Designing a Minibinder Against an Insect SPX Domain

The target, from an SPX domain-containing protein of Endopterygota: MKFAEHLSAHITPEWRKQYINYEEMKSLIYAAVEQIPCDDVDPDHLSRYFAKFDEQFFHYCDKELAKINTFYSEKLAEATRKSANLKSELSEVTNDPNSFPKKGILKNRNVSARKIQDLKLAFSEFYLSLILLQNYQNLNFTGFRKILKKHDKVVV

The starting design, an 88-residue minibinder: MSFAERIIKSSEEFLEKIEEYLSESDSEESEPQLSMKKFTFSVFKIFVLFVFSSGGSNEEEDEEIALFLFKPFKDSFEFYKELEEDDD

A model of the two together, with the target as the first chain:
């Protein structure tokens, strides 16, 4: 399956605008190839052509990277705070902020079954949200690696 | 060995395979990816230990939940390997 198909099939829909704009970056490369000076090109003209294109292309890349890094940093900070909050709630159940009982004995026997169930659900939802953030990172990282490889094949 | 210990041990072995795969990559950007996977794994371990330490009467349901949550972690890494191997 091509990377563009993976990207469209596996993005988190709520974050659609936050992913690498792979098709636009690809389009920039192909448009530059289409307009390569030909026939009477001296080496200096061709070199200046690609230098100008690279300035525009890497400016777009820098903007995309800033967008992606800003969003990822925000989500990672949220995840770090959520992790600390859930660990704090868990410590109220186990009376140990840094460890779990190995044998499954809860210290506070007055903790309601409802509170335990809610905390299990919260951990489950949080864990799955981390999987989504991993996939976001993986898709964007691979997308940049592939587009830069494509650029290097064209701009020899 | 308890079921929770088996799941955690199995998942630690899988994390070691992830570390090997990423360290054999020529990419210098593998460190942030590994760091995120370790963070996610630490949350998974806490959740598994919590599920089994809470001592509910429905141990089979808790086992199903733990296996259900490990699958997305494994599938996410297998998906990443597919992304790296595909041509664009």
């Amino acid at each position: 399956m091509k990377f563009a198909e993976h990207l469209s099939a596996h993005i988190t829909p709520e974050w659609r605008k936050q992913y690498i704009n792979y098709e636009e970056m690809k389009s920039l490369i192909y448009a530059a190839v289409e307009q390569i000076p030909c026939d009477d090109v001296d080496p200096d003209h061709l070199s200046r052509y690609f230098a100008k294109f690279d300035e525009q292309f890497f400016h777009y890349c820098d903007k995309e990277l800033a967008k992606i890094n800003t969003f990822y940093s925000e989500k990672l900070a949220e995840a770090t705070r959520k992790s600390a909050n859930l660990k704090s709630e868990l410590s109220e159940v186990t009376n140990d902020p840094n460890s779990f009982p190995k044998k499954g004995i809860l210290k506070n026997r007055n903790v309601s079954a409802r509170k335990i169930q809610d905390l299990k659900l919260a951990f489950s939802e949080f864990y799955l949200s981390l999987i989504l953030l991993q996939n976001y990172q993986n898709l964007n990282f691979t997308g940049f690696r592939k587009i830069l490889k494509k650029h290097d094949k064209v701009v020899v | 060995m308890s079921f929770a210990e088996r799941i955690i041990k199995s998942s630690e072995e899988f994390l070691e395979k992830i570390e090997e795969y990423l360290s054999e990559s020529d990419s210098e950007e593998s460190e942030p990816q590994l760091s995120m996977k370790k963070f996610t794994f630490s949350v998974f371990k806490i959740f598994v230990l919590f599920v089994f330490s809470s001592g509910g009467s429905n141990e089979e349901e808790d086992e199903e939940i733990a296996l259900f949550l490990f699958k997305p972690f494994k599938d996410s890494f297998e998906f990443y390997k597919e992304l790296e191997e595909d041509d664009d």

The site is largely helical. The binder's second helix lies along a mostly nonpolar stretch of the target that includes Phe123, Phe126, Tyr127 and Leu130. Its third helix runs past the target's Ile131 and Asn138, bringing an acidic tail toward the target's Phe3, His6 and Lys146. Nothing here has been assayed: all structures and effects on binding are computed. Each variant carries one mutation in the binder and is compared with the parent sequence, the best design up to that point.

The V43A mutation lowers predicted affinity relative to the parent sequence. Val43, in the binder's second helix, rests against the target's Phe126, Tyr127 and Leu130. With alanine, the model cannot place the binder reliably. Removing two methyl groups probably leaves a hollow in this hydrophobic patch.

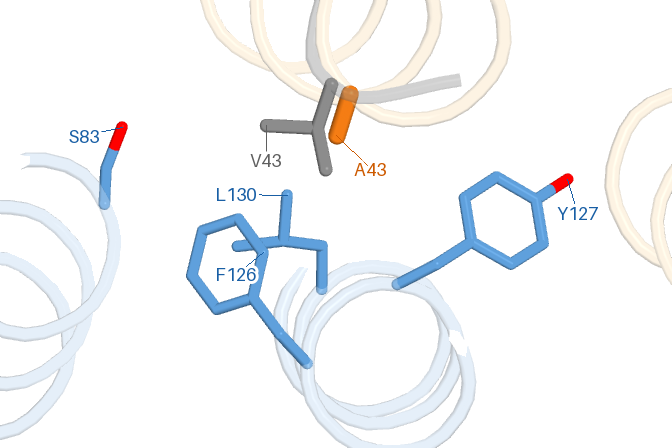
V43A beside target Phe126, Tyr127 and Leu130, with the old side chain gray, the new one orange and target residues blue. Throughout, dashed lines are the polar contacts of just the one model drawn; the description keeps to bonds found in a majority of the models.

If Q33N is engineered into the binder, the target is expected to find it a looser partner. Gln33, earlier in the same helix, lies against the target's Phe141, and the variant yields no dependable complex. Asparagine keeps the amide but is one methylene shorter, so it may offer the ring too little nonpolar surface.

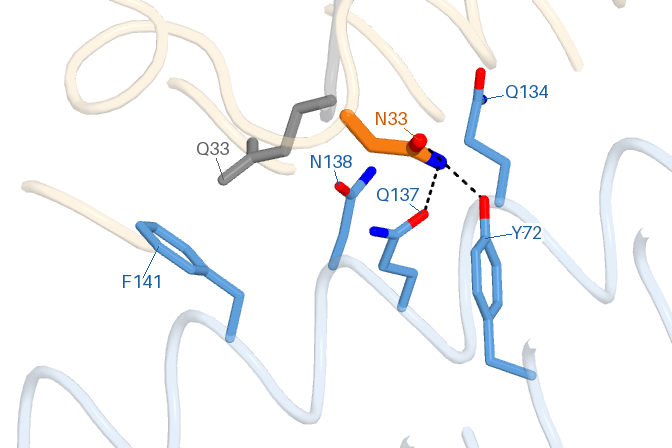
Q33N with target Gln137, Asn138 and Phe141.

The G55Y variant shows poorer predicted binding. Gly55 sits in the loop after the binder's second helix and only grazes the target's Gly104. The variant's placement is uncertain, and so slight an original contact explains little. Tyrosine may be too bulky here, or the loop may need glycine's backbone freedom.

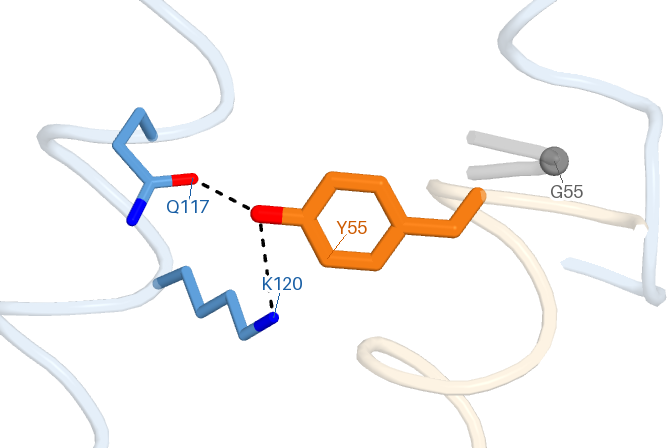
G55Y with target Gln117 and Lys120.

For F39H, computed affinity declines from that of the parent sequence. Phe39, in the binder's second helix, lies against the target's Ala79, Ser83 and Leu130. Histidine gives no trustworthy binding arrangement. Its ring is smaller and more polar, and presumably a poor substitute against the target's alanine and leucine.

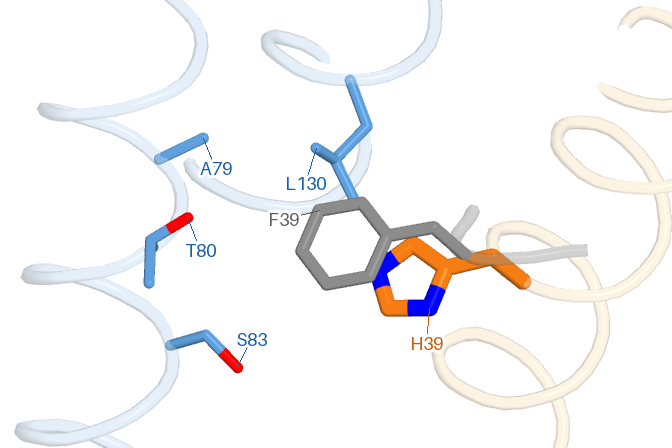
F39H with target Ala79, Thr80, Ser83 and Leu130.

Introducing M36A is predicted to make the binder a looser partner. From the second helix, the long, flexible side chain of Met36 fits against the target's Leu130, Leu133 and Gln134. The alanine variant cannot be docked with confidence, probably because a lone methyl group leaves most of that space empty.

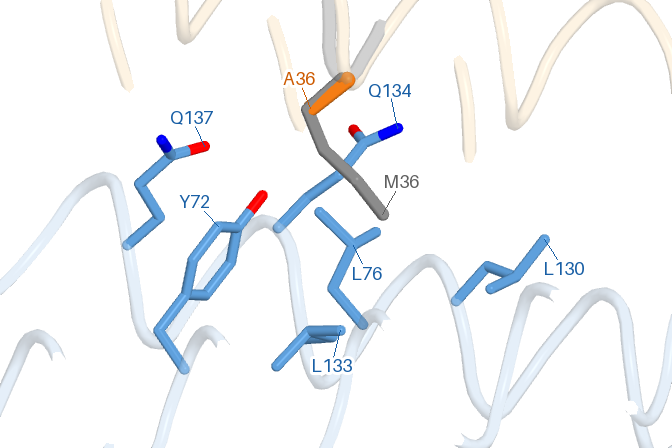
M36A with target Leu130, Leu133 and Gln134.

The F50W variant binds more poorly in the model. Phe50, late in the binder's second helix, nestles among the target's Leu90, Ile116, Leu119 and Lys120. No reliable complex emerges with tryptophan, whose double ring may be too large for the recess. Adding hydrophobic bulk need not help where a space is already filled.

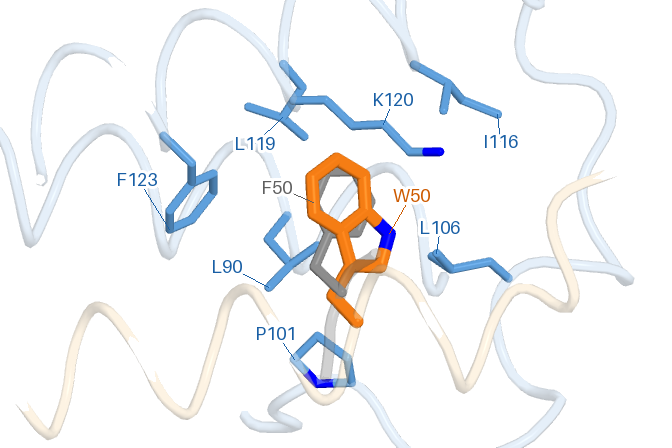
F50W with target Leu90, Ile116, Leu119 and Lys120.

With F39I, predicted affinity falls far below that of the parent sequence. The binder's Phe39 again gives up its place against the target's Ala79, Ser83 and Leu130, and the model finds no convincing alternative fit. Isoleucine is hydrophobic but branched, whereas histidine is flat but polar. Together, the two variants suggest that this position needs a side chain both flat and nonpolar.

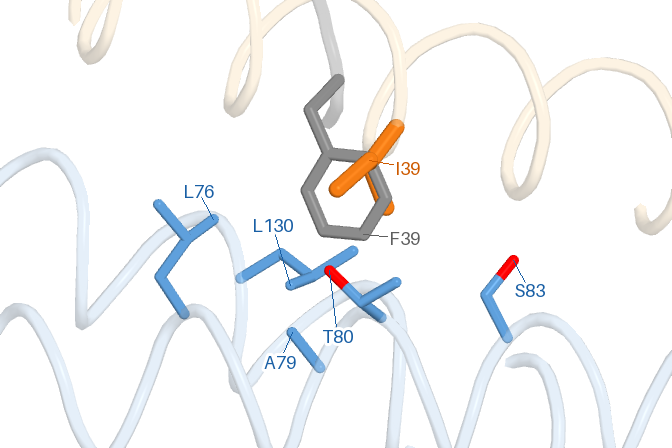
F39I with target Ala79, Ser83 and Leu130.

If D86A is introduced, the target is expected to find the binder a tighter partner. Asp86, in the binder's tail, hydrogen bonds to the target's His6 and makes a backbone hydrogen bond with its Lys146. Alanine gives up the first bond, keeps the second and settles against the target's Phe3. Nearby, the binder's Glu84 gains a backbone hydrogen bond with target Lys146, and its Asp87 pairs backbone to backbone with target Phe3, although its Asp88 loses a bond to target Tyr22. A small nonpolar group seems to seat the tail better than a carboxylate does. D86A is carried forward.

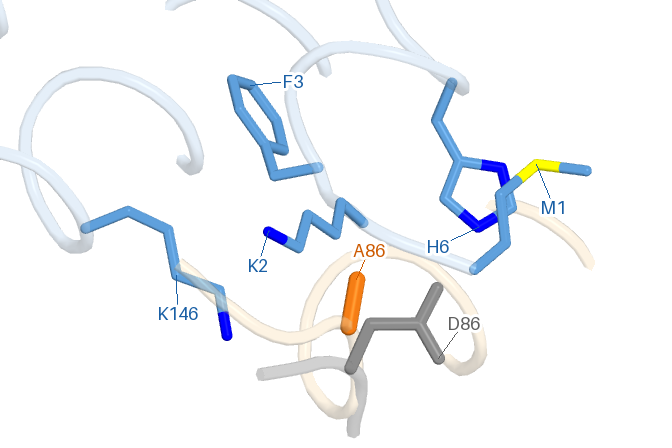
D86A with target Phe3, His6 and Lys146.

The Y80F variant shows essentially unchanged predicted binding. Tyr80, in the binder's third helix, leans on the target's Asn138, and phenylalanine does the same. The binder's Gln33 also picks up a contact with target Gln137. The tyrosine hydroxyl appears to add little in this setting, and the mutation is not adopted.

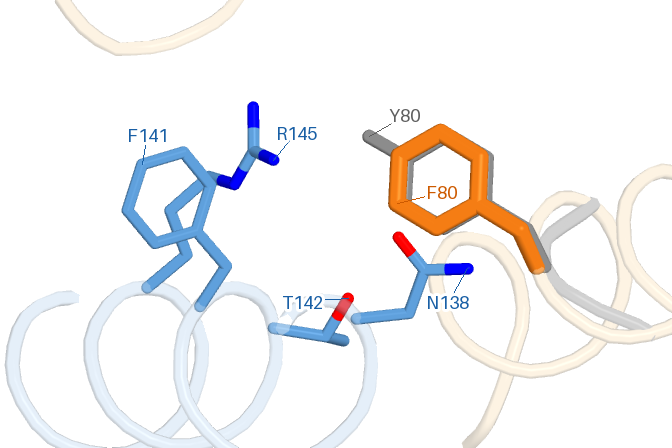
Y80F with target Asn138, Phe141, Thr142 and Arg145.

For Q33I, computed affinity improves greatly over the parent sequence. Where the binder's glutamine touches the target's Phe141, isoleucine lies against both Phe141 and Gln137. A hydrocarbon side chain plausibly covers the aromatic ring better than an amide, which also fits the decline with the shorter, polar asparagine. Distant contacts shift too: the binder's Glu5 and Ile8 meet target Phe100, while its Ser54 and Ser76 lose hydrogen bonds to target Lys120 and Asn135. The gain may therefore not be wholly local. Q33I joins D86A in the parent sequence.

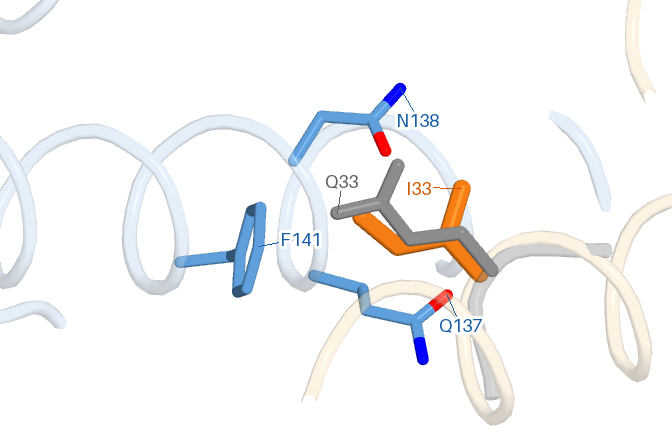
Q33I with target Gln137, Asn138 and Phe141.

When Y80F is engineered into this new parent, the target is predicted to find it a looser partner. The binder's Tyr80 now touches the target's Phe141 as well as Asn138, and phenylalanine keeps both contacts. Elsewhere, the binder's Glu5 and Ile8 leave target Phe100, while its Ser76 regains the bond to target Asn135. The local contacts do not explain the decline. A mutation that is neutral in one background can be costly in another, and Tyr80 stays.

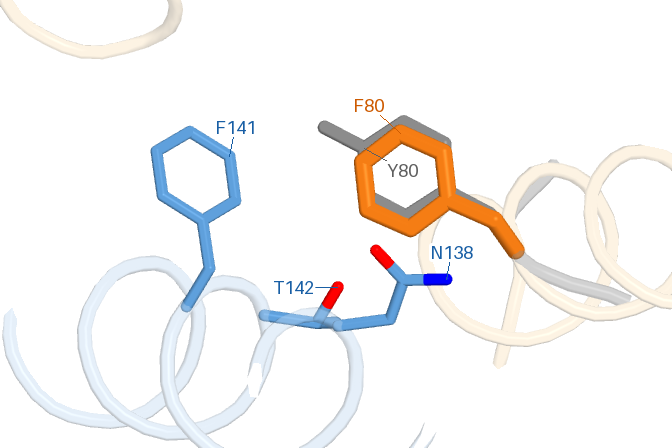
Y80F in the Ile33 background, with target Asn138, Phe141 and Thr142.

The D88Q variant shows much poorer predicted binding. In the parent sequence, the binder's C-terminal Asp88 forms salt bridges with the target's Lys146 and Lys153. Glutamine makes no lasting contact with the target, and the binder's Glu5 and Ile8 again leave target Phe100. The likeliest cause is the lost side-chain charge, since a neutral amide cannot form an ion pair with lysine.

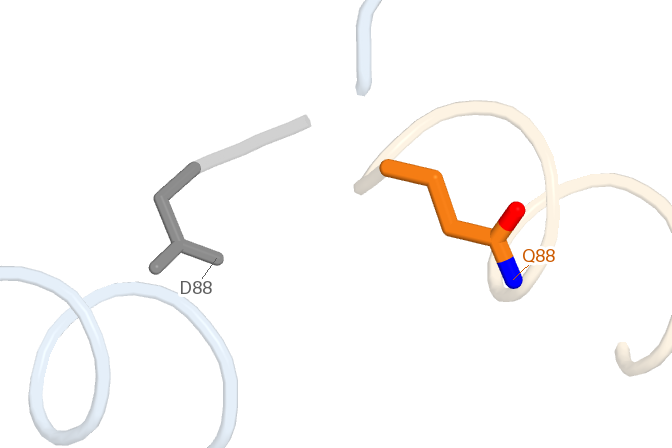
D88Q, with the parent binder laid onto the variant's pose and no target residue near enough to be drawn.

The K37Y mutation raises predicted affinity above that of the parent sequence. Lys37, in the binder's second helix, touches the target's Gln134 and hydrogen bonds to it. Tyrosine still lies against Gln134, now with a backbone hydrogen bond, and also hydrogen bonds to the target's Asn138. A rigid ring with a polar tip may suit these amides better than a flexible, charged chain. The binder's Thr40 and Ser76 lose their bonds to target Gln134, but the exchange is favorable overall, and K37Y is carried forward.

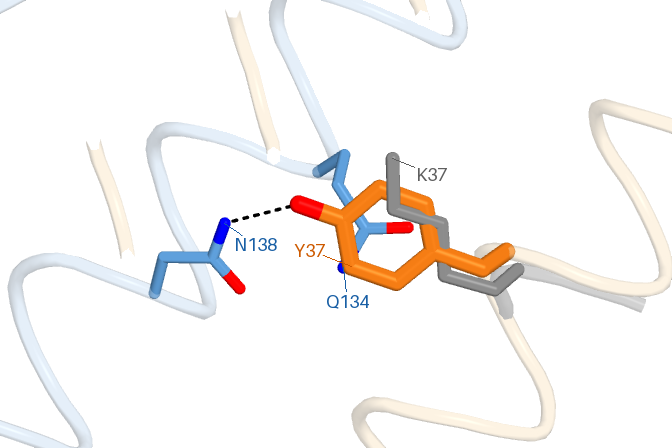
K37Y with target Gln134 and Asn138.

With S54T in place, the binder is expected to be about as tight a partner as before. Ser54, at the end of the second helix, touches the target's Ile116, as does threonine. The binder's Pro72 gains a contact with target Leu128, but the extra methyl group finds no new partner of its own. Serine is retained.

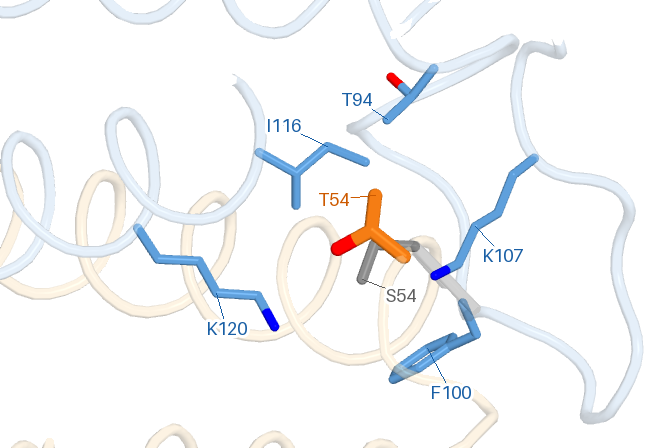
S54T with target Phe100, Ile116 and Lys120.

The A86P variant shows about the same predicted binding. The binder's Ala86 rests on the target's Phe3 and makes a backbone hydrogen bond with its Lys146, whereas proline merely brushes that lysine. The tail rearranges, with the binder's Leu83 and Glu85 replacing Glu84 in backbone bonds to target Lys146. The binder's Asp87 loses its bond to target Phe3, and its Asp88 the salt bridge to target Lys153. Gains and losses apparently cancel, and alanine stays.

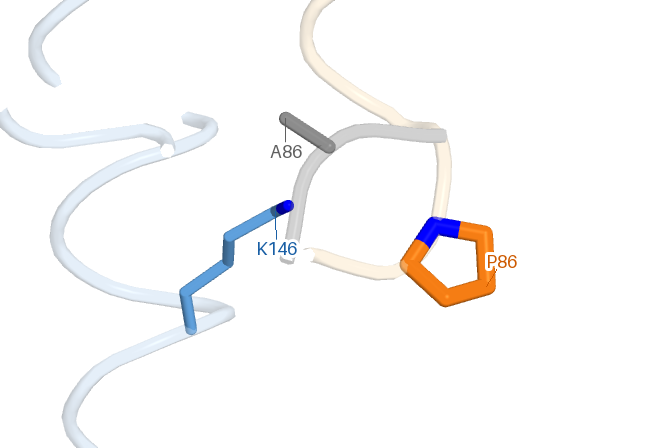
A86P near target Lys146, with the parent binder laid onto the variant's pose.

For I46V, computed affinity scarcely departs from that of the parent sequence. Ile46, in the binder's second helix, lies against the target's Phe123. Valine keeps that contact and also touches the target's Lys87. Either branched hydrophobic side chain seems adequate, and the mutation is not adopted.

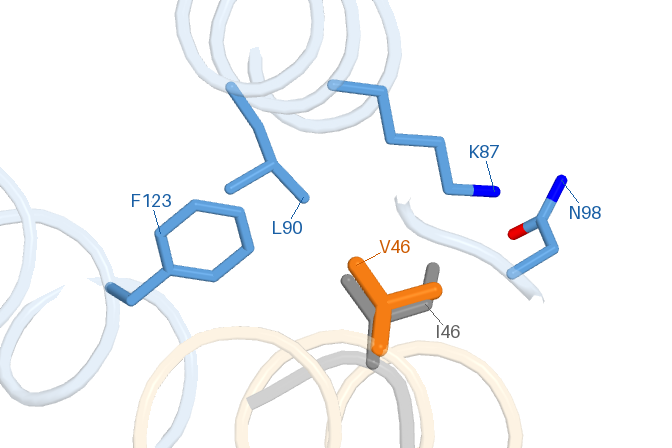
I46V with target Lys87, Leu90 and Phe123.

The best design overall combines D86A, Q33I and K37Y. It is predicted to bind far better than the starting design, and its interface is modelled with confidence.

Its sequence is: MSFAERIIKSSEEFLEKIEEYLSESDSEESEPILSMYKFTFSVFKIFVLFVFSSGGSNEEEDEEIALFLFKPFKDSFEFYKELEEADD

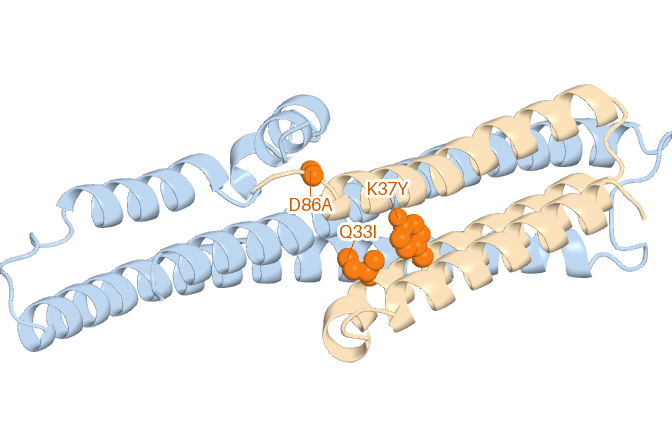
The final complex, with the target pale blue, the binder pale orange and the side chains that differ from the start as orange spheres.

For this target, the predictions favor a closely fitted hydrophobic face on the binder's second helix. Met36, Phe39 and Val43 gather around the target's Leu130, and the binder's Phe50 occupies the recess by target Leu90, Ile116 and Leu119. They disfavor alanine at binder positions 36 and 43, histidine or isoleucine at 39, and tryptophan at 50. Position 33 does best with nonpolar isoleucine against the target's Phe141, and position 37 with tyrosine against its Gln134 and Asn138. Position 46 accepts isoleucine or valine, and position 54 serine or threonine.

Beyond that helix, the predictions favor keeping the binder's Gly55 rather than a bulky tyrosine, and its Tyr80 rather than phenylalanine once Ile33 is present. In the tail, charge is best judged one position at a time. Binder position 86, near the target's Phe3, prefers a small uncharged residue to aspartate, while position 88 should keep its negative charge beside the target's lysines.